The target is a DUF4352 domain-containing protein from Aliidongia, possibly just one domain of it. Its binding site consists mostly of strands and adjoining loops, which offer hydrophobic side chains alongside backbone groups available for hydrogen bonding.

Target sequence: MAPLALILAAGSTIAGCSWFKGDYADAKCPVVAIPDDLAHVSHFQGQGTDFANLAVSARLSDLKGGCTFDKDGVTVDMTVSLVAQAGPAMTDRNADFAYFVAILDPNGAILAKKVFPAPIDFPTGQQRRGSVESITQRIPLADFHKAGNYRVEVGFQLSQEELNYNRGGH

Starting antibody Fv: VH: EVQLQQSGPELVRPGASMKISCKASGYTFTDYSTNWVKQSHGKNLEWIGLISDYTAKASYNQKFKGKATLTVDKSSSTAYMELLSLTSEDSAVYYCARNNFEFIDSSVMDYWGQGTTLTVSS VL: QAVVTQESALTTSPGETVTLTCRSSTGAITTGHFLNWVQEKPDHLFTGLIGGTSNRVPGVPARFSGSLIGDKAALTITGAQTEDEAIYFCALLLDALWVFGGGTKLTVL

Residues are numbered sequentially along each chain. All structures and effects described here come from computational prediction, and none has been measured.

The first variant combines heavy-chain Ile104 to Asp, heavy-chain Ser107 to Ala and light-chain Phe34 to Tyr. Ile104 grazes target Val115, Ser107 hydrogen-bonds to the backbone of target Lys113, and Phe34 rests against target Ile103, Ala112, Lys113, Lys114 and Gln137. This variant is predicted to be a far weaker binder than the starting design. It has no reliable bound arrangement, so the three effects cannot be separated, though losing the serine hydroxyl may contribute.

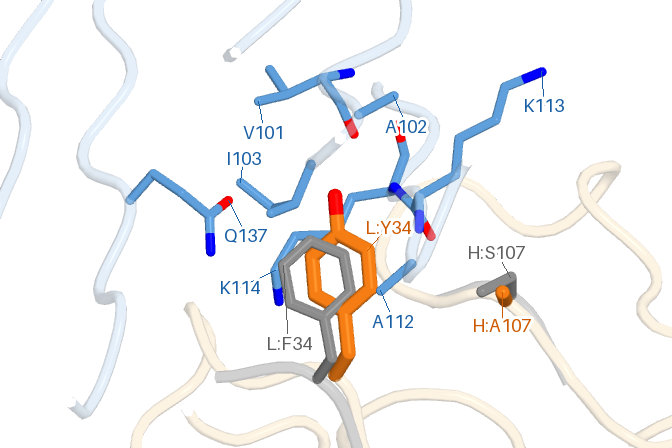
Light-chain Phe34 to Tyr and heavy-chain Ser107 to Ala are overlaid on the earlier pose, with old side chains gray, new ones orange and target residues, including Lys113 and Gln137, blue. Dashes in these pictures mark polar contacts in a single prediction; the text goes by what most predictions agree on, which may be fewer bonds.

The next variant has heavy-chain Ile104 to Leu, heavy-chain Asp105 to Leu and light-chain Leu93 to Tyr. The first two residues brush target Val115 and Lys114 respectively, while Leu93 sits against target Leu111. These mutations yield a binder expected to grip far less firmly than the start. No convincing complex emerges to show which is responsible.

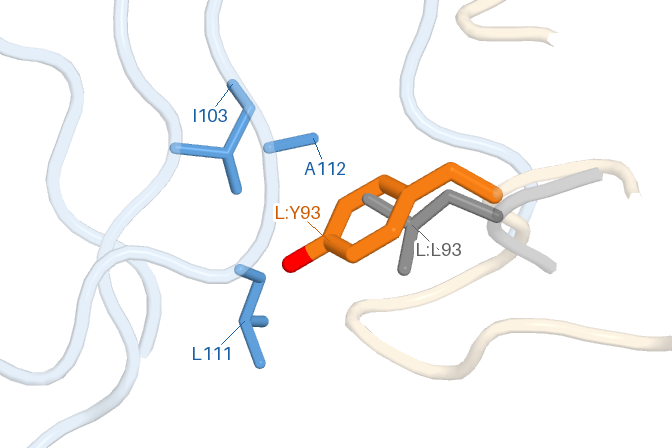
Light-chain Leu93 to Tyr is overlaid on the earlier pose beside target Ile103, Leu111 and Ala112.

Heavy-chain Ile104 to Tyr changes only the CDR-H3 residue that grazes target Val115. In silico, it should raise affinity over the start. The tyrosine lies against target Val115, Phe116 and Pro117, suggesting that its ring covers a hydrophobic patch isoleucine hardly reaches. This becomes the best design so far.

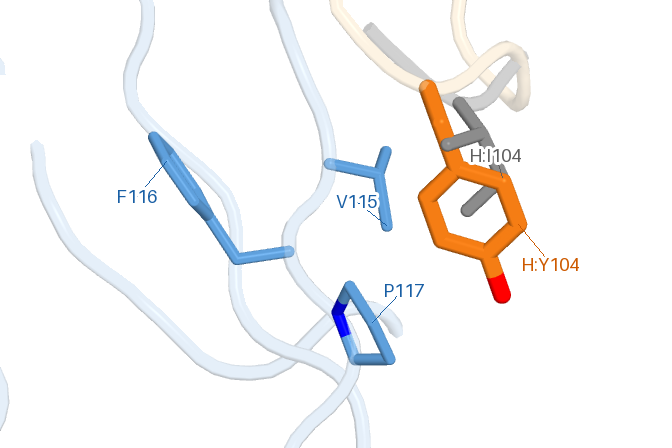
Heavy-chain Ile104 to Tyr is shown with target Val115, Phe116 and Pro117.

Next door, heavy-chain Phe103 to Trp enlarges another residue that skims target Val115. When this is modeled, the complex is destabilized relative to the best design so far. Tryptophan makes the same marginal contact, so the contacts do not explain the loss.

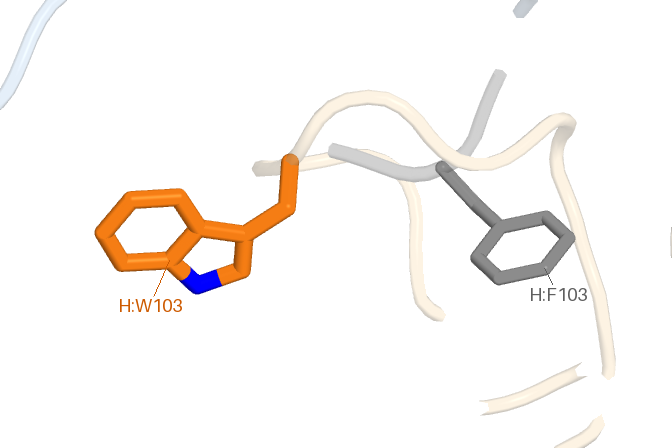
Heavy-chain Phe103 to Trp is shown with the old binder overlaid on the new pose.

Light-chain Thr30 to Val replaces a hydroxyl with a methyl in CDR-L1, where threonine lightly touches target Arg138. Predicted binding deteriorates sharply against the best design so far. Valine makes no consistent contact, and heavy-chain Tyr104 loses its packing against target Val115, Phe116 and Pro117. The threonine may help shape a loop that sets how the whole Fv sits.

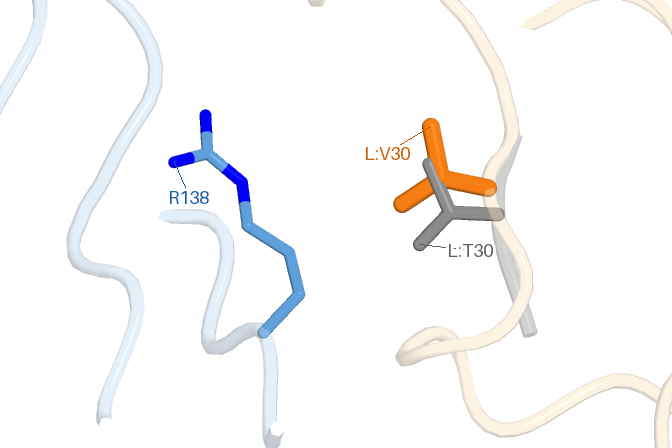
Light-chain Thr30 to Val is shown near target Arg138.

Light-chain Leu93 to Trp alters the CDR-L3 residue resting on target Leu111. The prediction is that this may render the binder far less potent than the best design so far. No dependable pose is found. Together with the earlier variant containing tyrosine here, this suggests too little room for an aromatic ring.

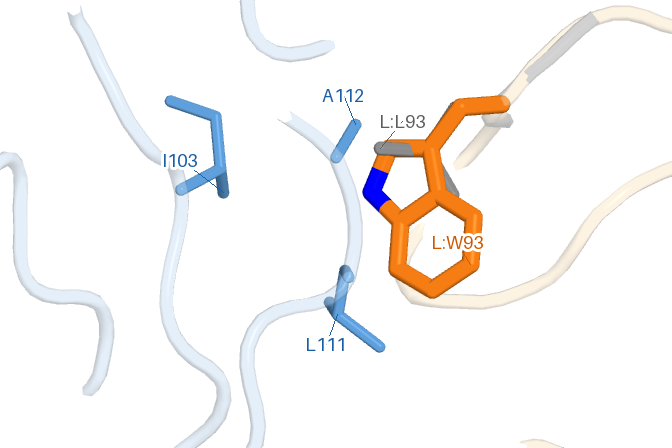
Light-chain Leu93 to Trp is overlaid on the earlier pose beside target Ile103, Leu111 and Ala112.

Light-chain Thr26 to Lys places a positive charge where threonine contacts target Asp72. In predicted binding, this variant is essentially no different from the best design so far, and it is not kept. Lysine touches Asp72 without forming a salt bridge, while light-chain Gly32 and Phe34 lose their contacts with target Gln137. A nearby opposite charge does not guarantee a gain.

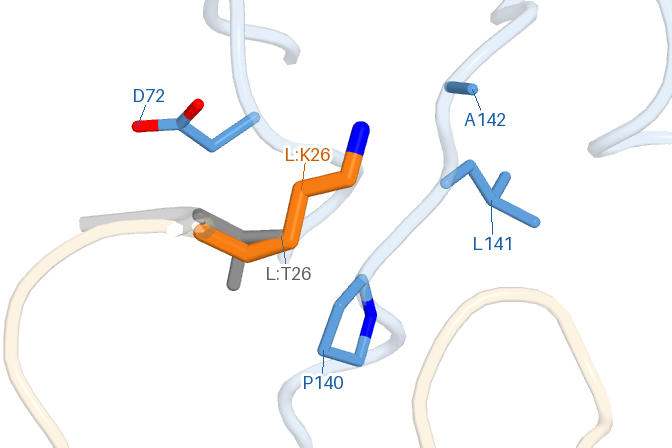
Light-chain Thr26 to Lys is shown with target Asp72 and Pro140.

Another variant combines heavy-chain Leu50 to Phe, Phe103 to Ile and Asp105 to Gly. The old contacts are all faint: Leu50 with target Ile110 and Leu111, Phe103 with target Val115, and Asp105 with target Lys114 and Val115. The resulting binder is computed to grip much less firmly than the best design so far. Yet Phe50 now presses against Ile110 and Leu111, Gly105 forms a backbone hydrogen bond with Val115, and Ile103 still grazes it. These contacts do not account for the drop, although glycine might make CDR-H3 too flexible.

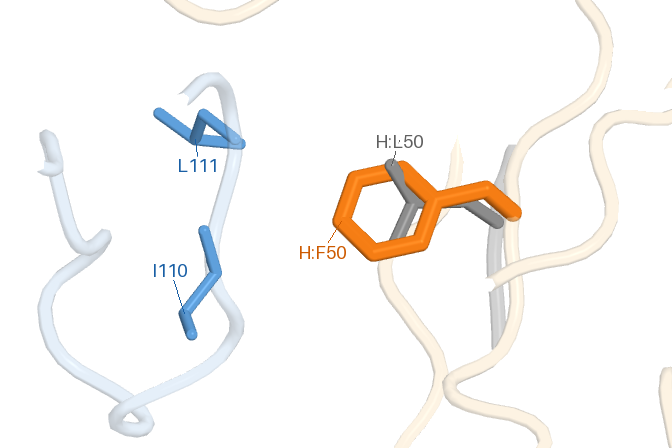
Heavy-chain Leu50 to Phe is shown with target Ile110 and Leu111.

Heavy-chain Ser107 to Trp replaces a residue that nestles against target Lys113 and hydrogen-bonds to its backbone through both main chain and hydroxyl. In silico, affinity should fall far below that of the best design so far. The binder has no trustworthy placement. Both tryptophan and the earlier alanine lack the hydroxyl, so this position probably favors a small hydrogen-bonding side chain.

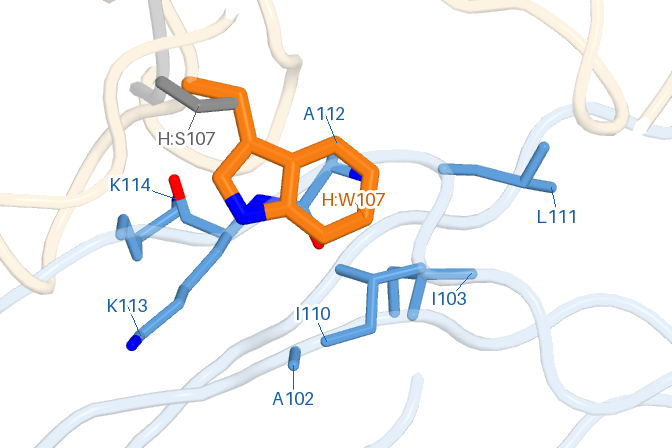
Heavy-chain Ser107 to Trp is overlaid on the earlier pose near target Ala112, Lys113 and Lys114.

Heavy-chain Asp105 to Tyr and Ser106 to Trp come together with light-chain Asp95 to Val. Asp105 skims target Lys114 and Val115, Ser106 skims target Lys113 and Lys114, and Asp95 hydrogen-bonds to the backbone of target Pro140 and Ala142. The modeled complex is greatly destabilized compared with the best design so far, with no well-defined pose. Added bulk in CDR-H3 or loss of the Asp95 carboxylate could each contribute.

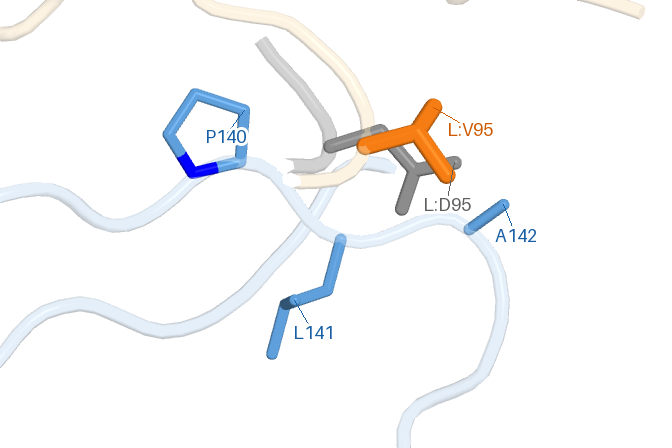
Light-chain Asp95 to Val is shown with target Pro140, Leu141 and Ala142.

The next combination is heavy-chain Ser52 to Thr, heavy-chain Phe101 to Met and light-chain Phe34 to Tyr. Ser52, in CDR-H2, has no persistent contact, Phe101 leans on target Ile110 and Lys113, and Phe34 sits among target Ile103, Ala112, Lys113, Lys114 and Gln137. Predicted binding improves on the best design so far, and all three mutations are carried forward.

Thr52 hydrogen-bonds to the backbone of target Ile110, Met101 retains the packing partners of phenylalanine, and Tyr34 keeps its packing while adding a hydrogen bond to target Gln137. Elsewhere, heavy-chain Lys57 reaches target Ala109 and heavy-chain Asp105 forms a salt bridge with target Lys114, while light-chain Gly32 loses its bond to Gln137. The new polar contacts plausibly help, but no single mutation can take the credit. Since the first variant also contains Tyr34, its loss more likely reflects the accompanying mutations.

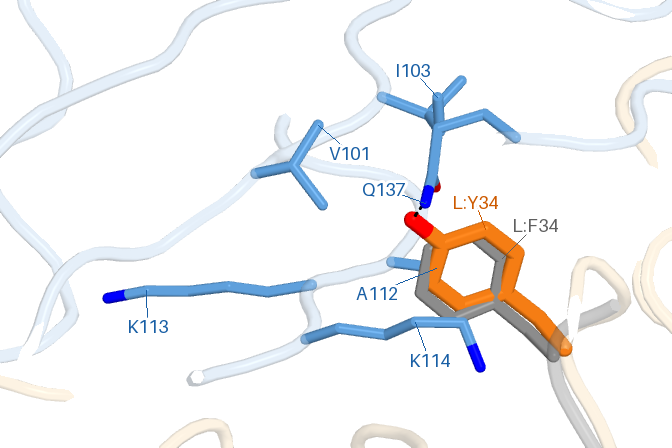
Light-chain Phe34 to Tyr is shown with target Ile103, Lys113, Lys114 and Gln137.

From there, heavy-chain Thr52 to Asp and Lys57 to Asp are combined with light-chain Tyr34 to Trp. Thr52 and Tyr34 make the hydrogen bonds just described, and Lys57 lies along target Gly108 and Ala109. These mutations are expected to render the binder far less potent than the best design so far. No reliable pose remains. Removing both hydroxyls, adding negative charge to CDR-H2 and enlarging a closely surrounded ring are all possible causes.

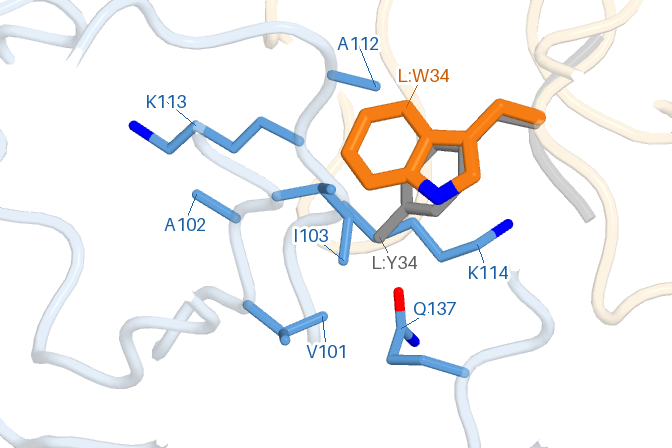
Light-chain Tyr34 to Trp is overlaid on the earlier pose among target Ile103, Lys113, Lys114 and Gln137.

Heavy-chain Tyr32 to Ile changes a CDR-H1 residue with no stable target contact. This variant is predicted to bind about as well as the best design so far, and tyrosine stays. Isoleucine also makes no lasting contact. The salt bridge from heavy-chain Asp105 to target Lys114 disappears, which suggests it contributes little.

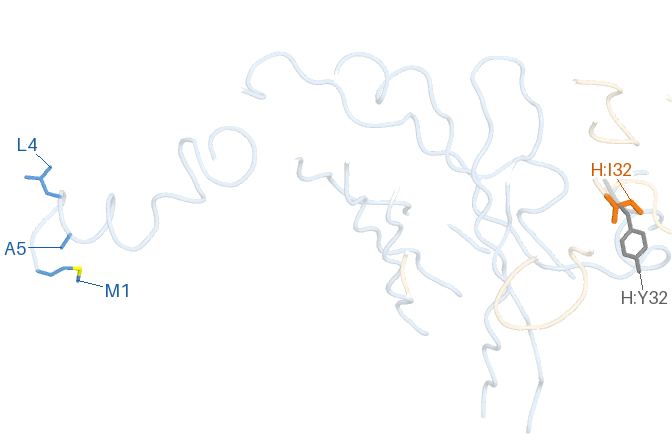
Heavy-chain Tyr32 to Ile is shown with target Met1, Leu4 and Ala5.

Light-chain Ala96 to Tyr enlarges a CDR-L3 residue that touches target Tyr150 and hydrogen-bonds to it through its own backbone. This yields a binder predicted to grip more firmly than the best design so far, and the mutation is kept. Tyr96 contacts target Ile103, Leu111, Ile139, Leu141, Ala147 and Tyr150, apparently filling a hydrophobic pocket that alanine leaves mostly empty. Heavy-chain Ser106 also gains packing against target Lys114, as does light-chain Tyr34 against target Ile139. The added burial seems to outweigh losing the bond to Tyr150, the heavy-chain Asp105 salt bridge and the contact between light-chain Leu93 and target Leu111.

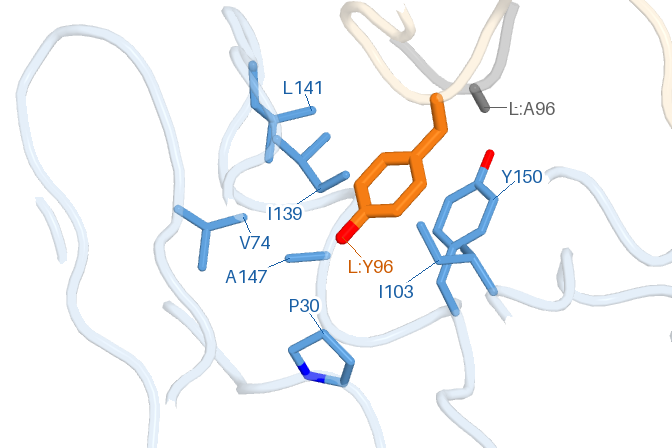
Light-chain Ala96 to Tyr is shown with target Ile103, Ile139, Leu141, Ala147 and Tyr150.

The best design overall carries heavy-chain Ser52 to Thr, Phe101 to Met and Ile104 to Tyr, plus light-chain Phe34 to Tyr and Ala96 to Tyr. It is predicted to bind far better than the start, with a confidently modeled interface.

Final sequence: VH: EVQLQQSGPELVRPGASMKISCKASGYTFTDYSTNWVKQSHGKNLEWIGLITDYTAKASYNQKFKGKATLTVDKSSSTAYMELLSLTSEDSAVYYCARNNMEFYDSSVMDYWGQGTTLTVSS VL: QAVVTQESALTTSPGETVTLTCRSSTGAITTGHYLNWVQEKPDHLFTGLIGGTSNRVPGVPARFSGSLIGDKAALTITGAQTEDEAIYFCALLLDYLWVFGGGTKLTVL

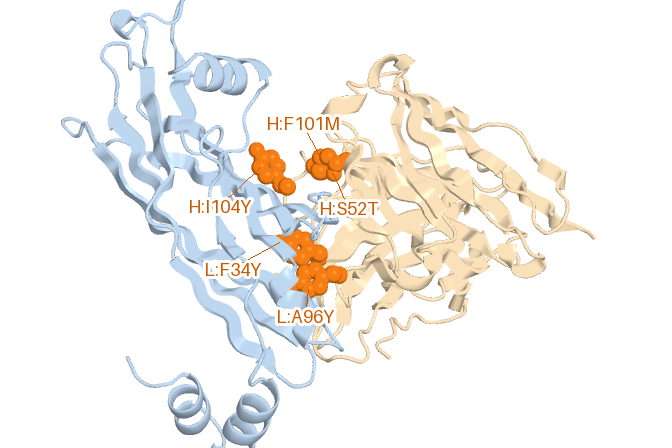
The whole final complex shows the target in pale blue, the binder in pale orange and the side chains that differ from the start as orange spheres.

For this target, the predictions favor aromatic side chains where there is hydrophobic surface left to cover: light-chain Tyr96 in the pocket around target Ile139 and Leu141, and heavy-chain Tyr104 across target Val115, Phe116 and Pro117. They also favor small polar residues that bond to the target's backbone, with heavy-chain Ser107 at Lys113 and light-chain Asp95 at Pro140 and Ala142. Heavy-chain Thr52 and Met101 and light-chain Tyr34 are supported as a group, supplying hydroxyls for target Ile110 and Gln137 while preserving nonpolar packing.

The predictions argue against adding bulk indiscriminately, particularly tryptophan at light-chain 93 or heavy-chain 103 and 107. They also favor keeping light-chain Thr30 over valine, even though it hardly meets the target.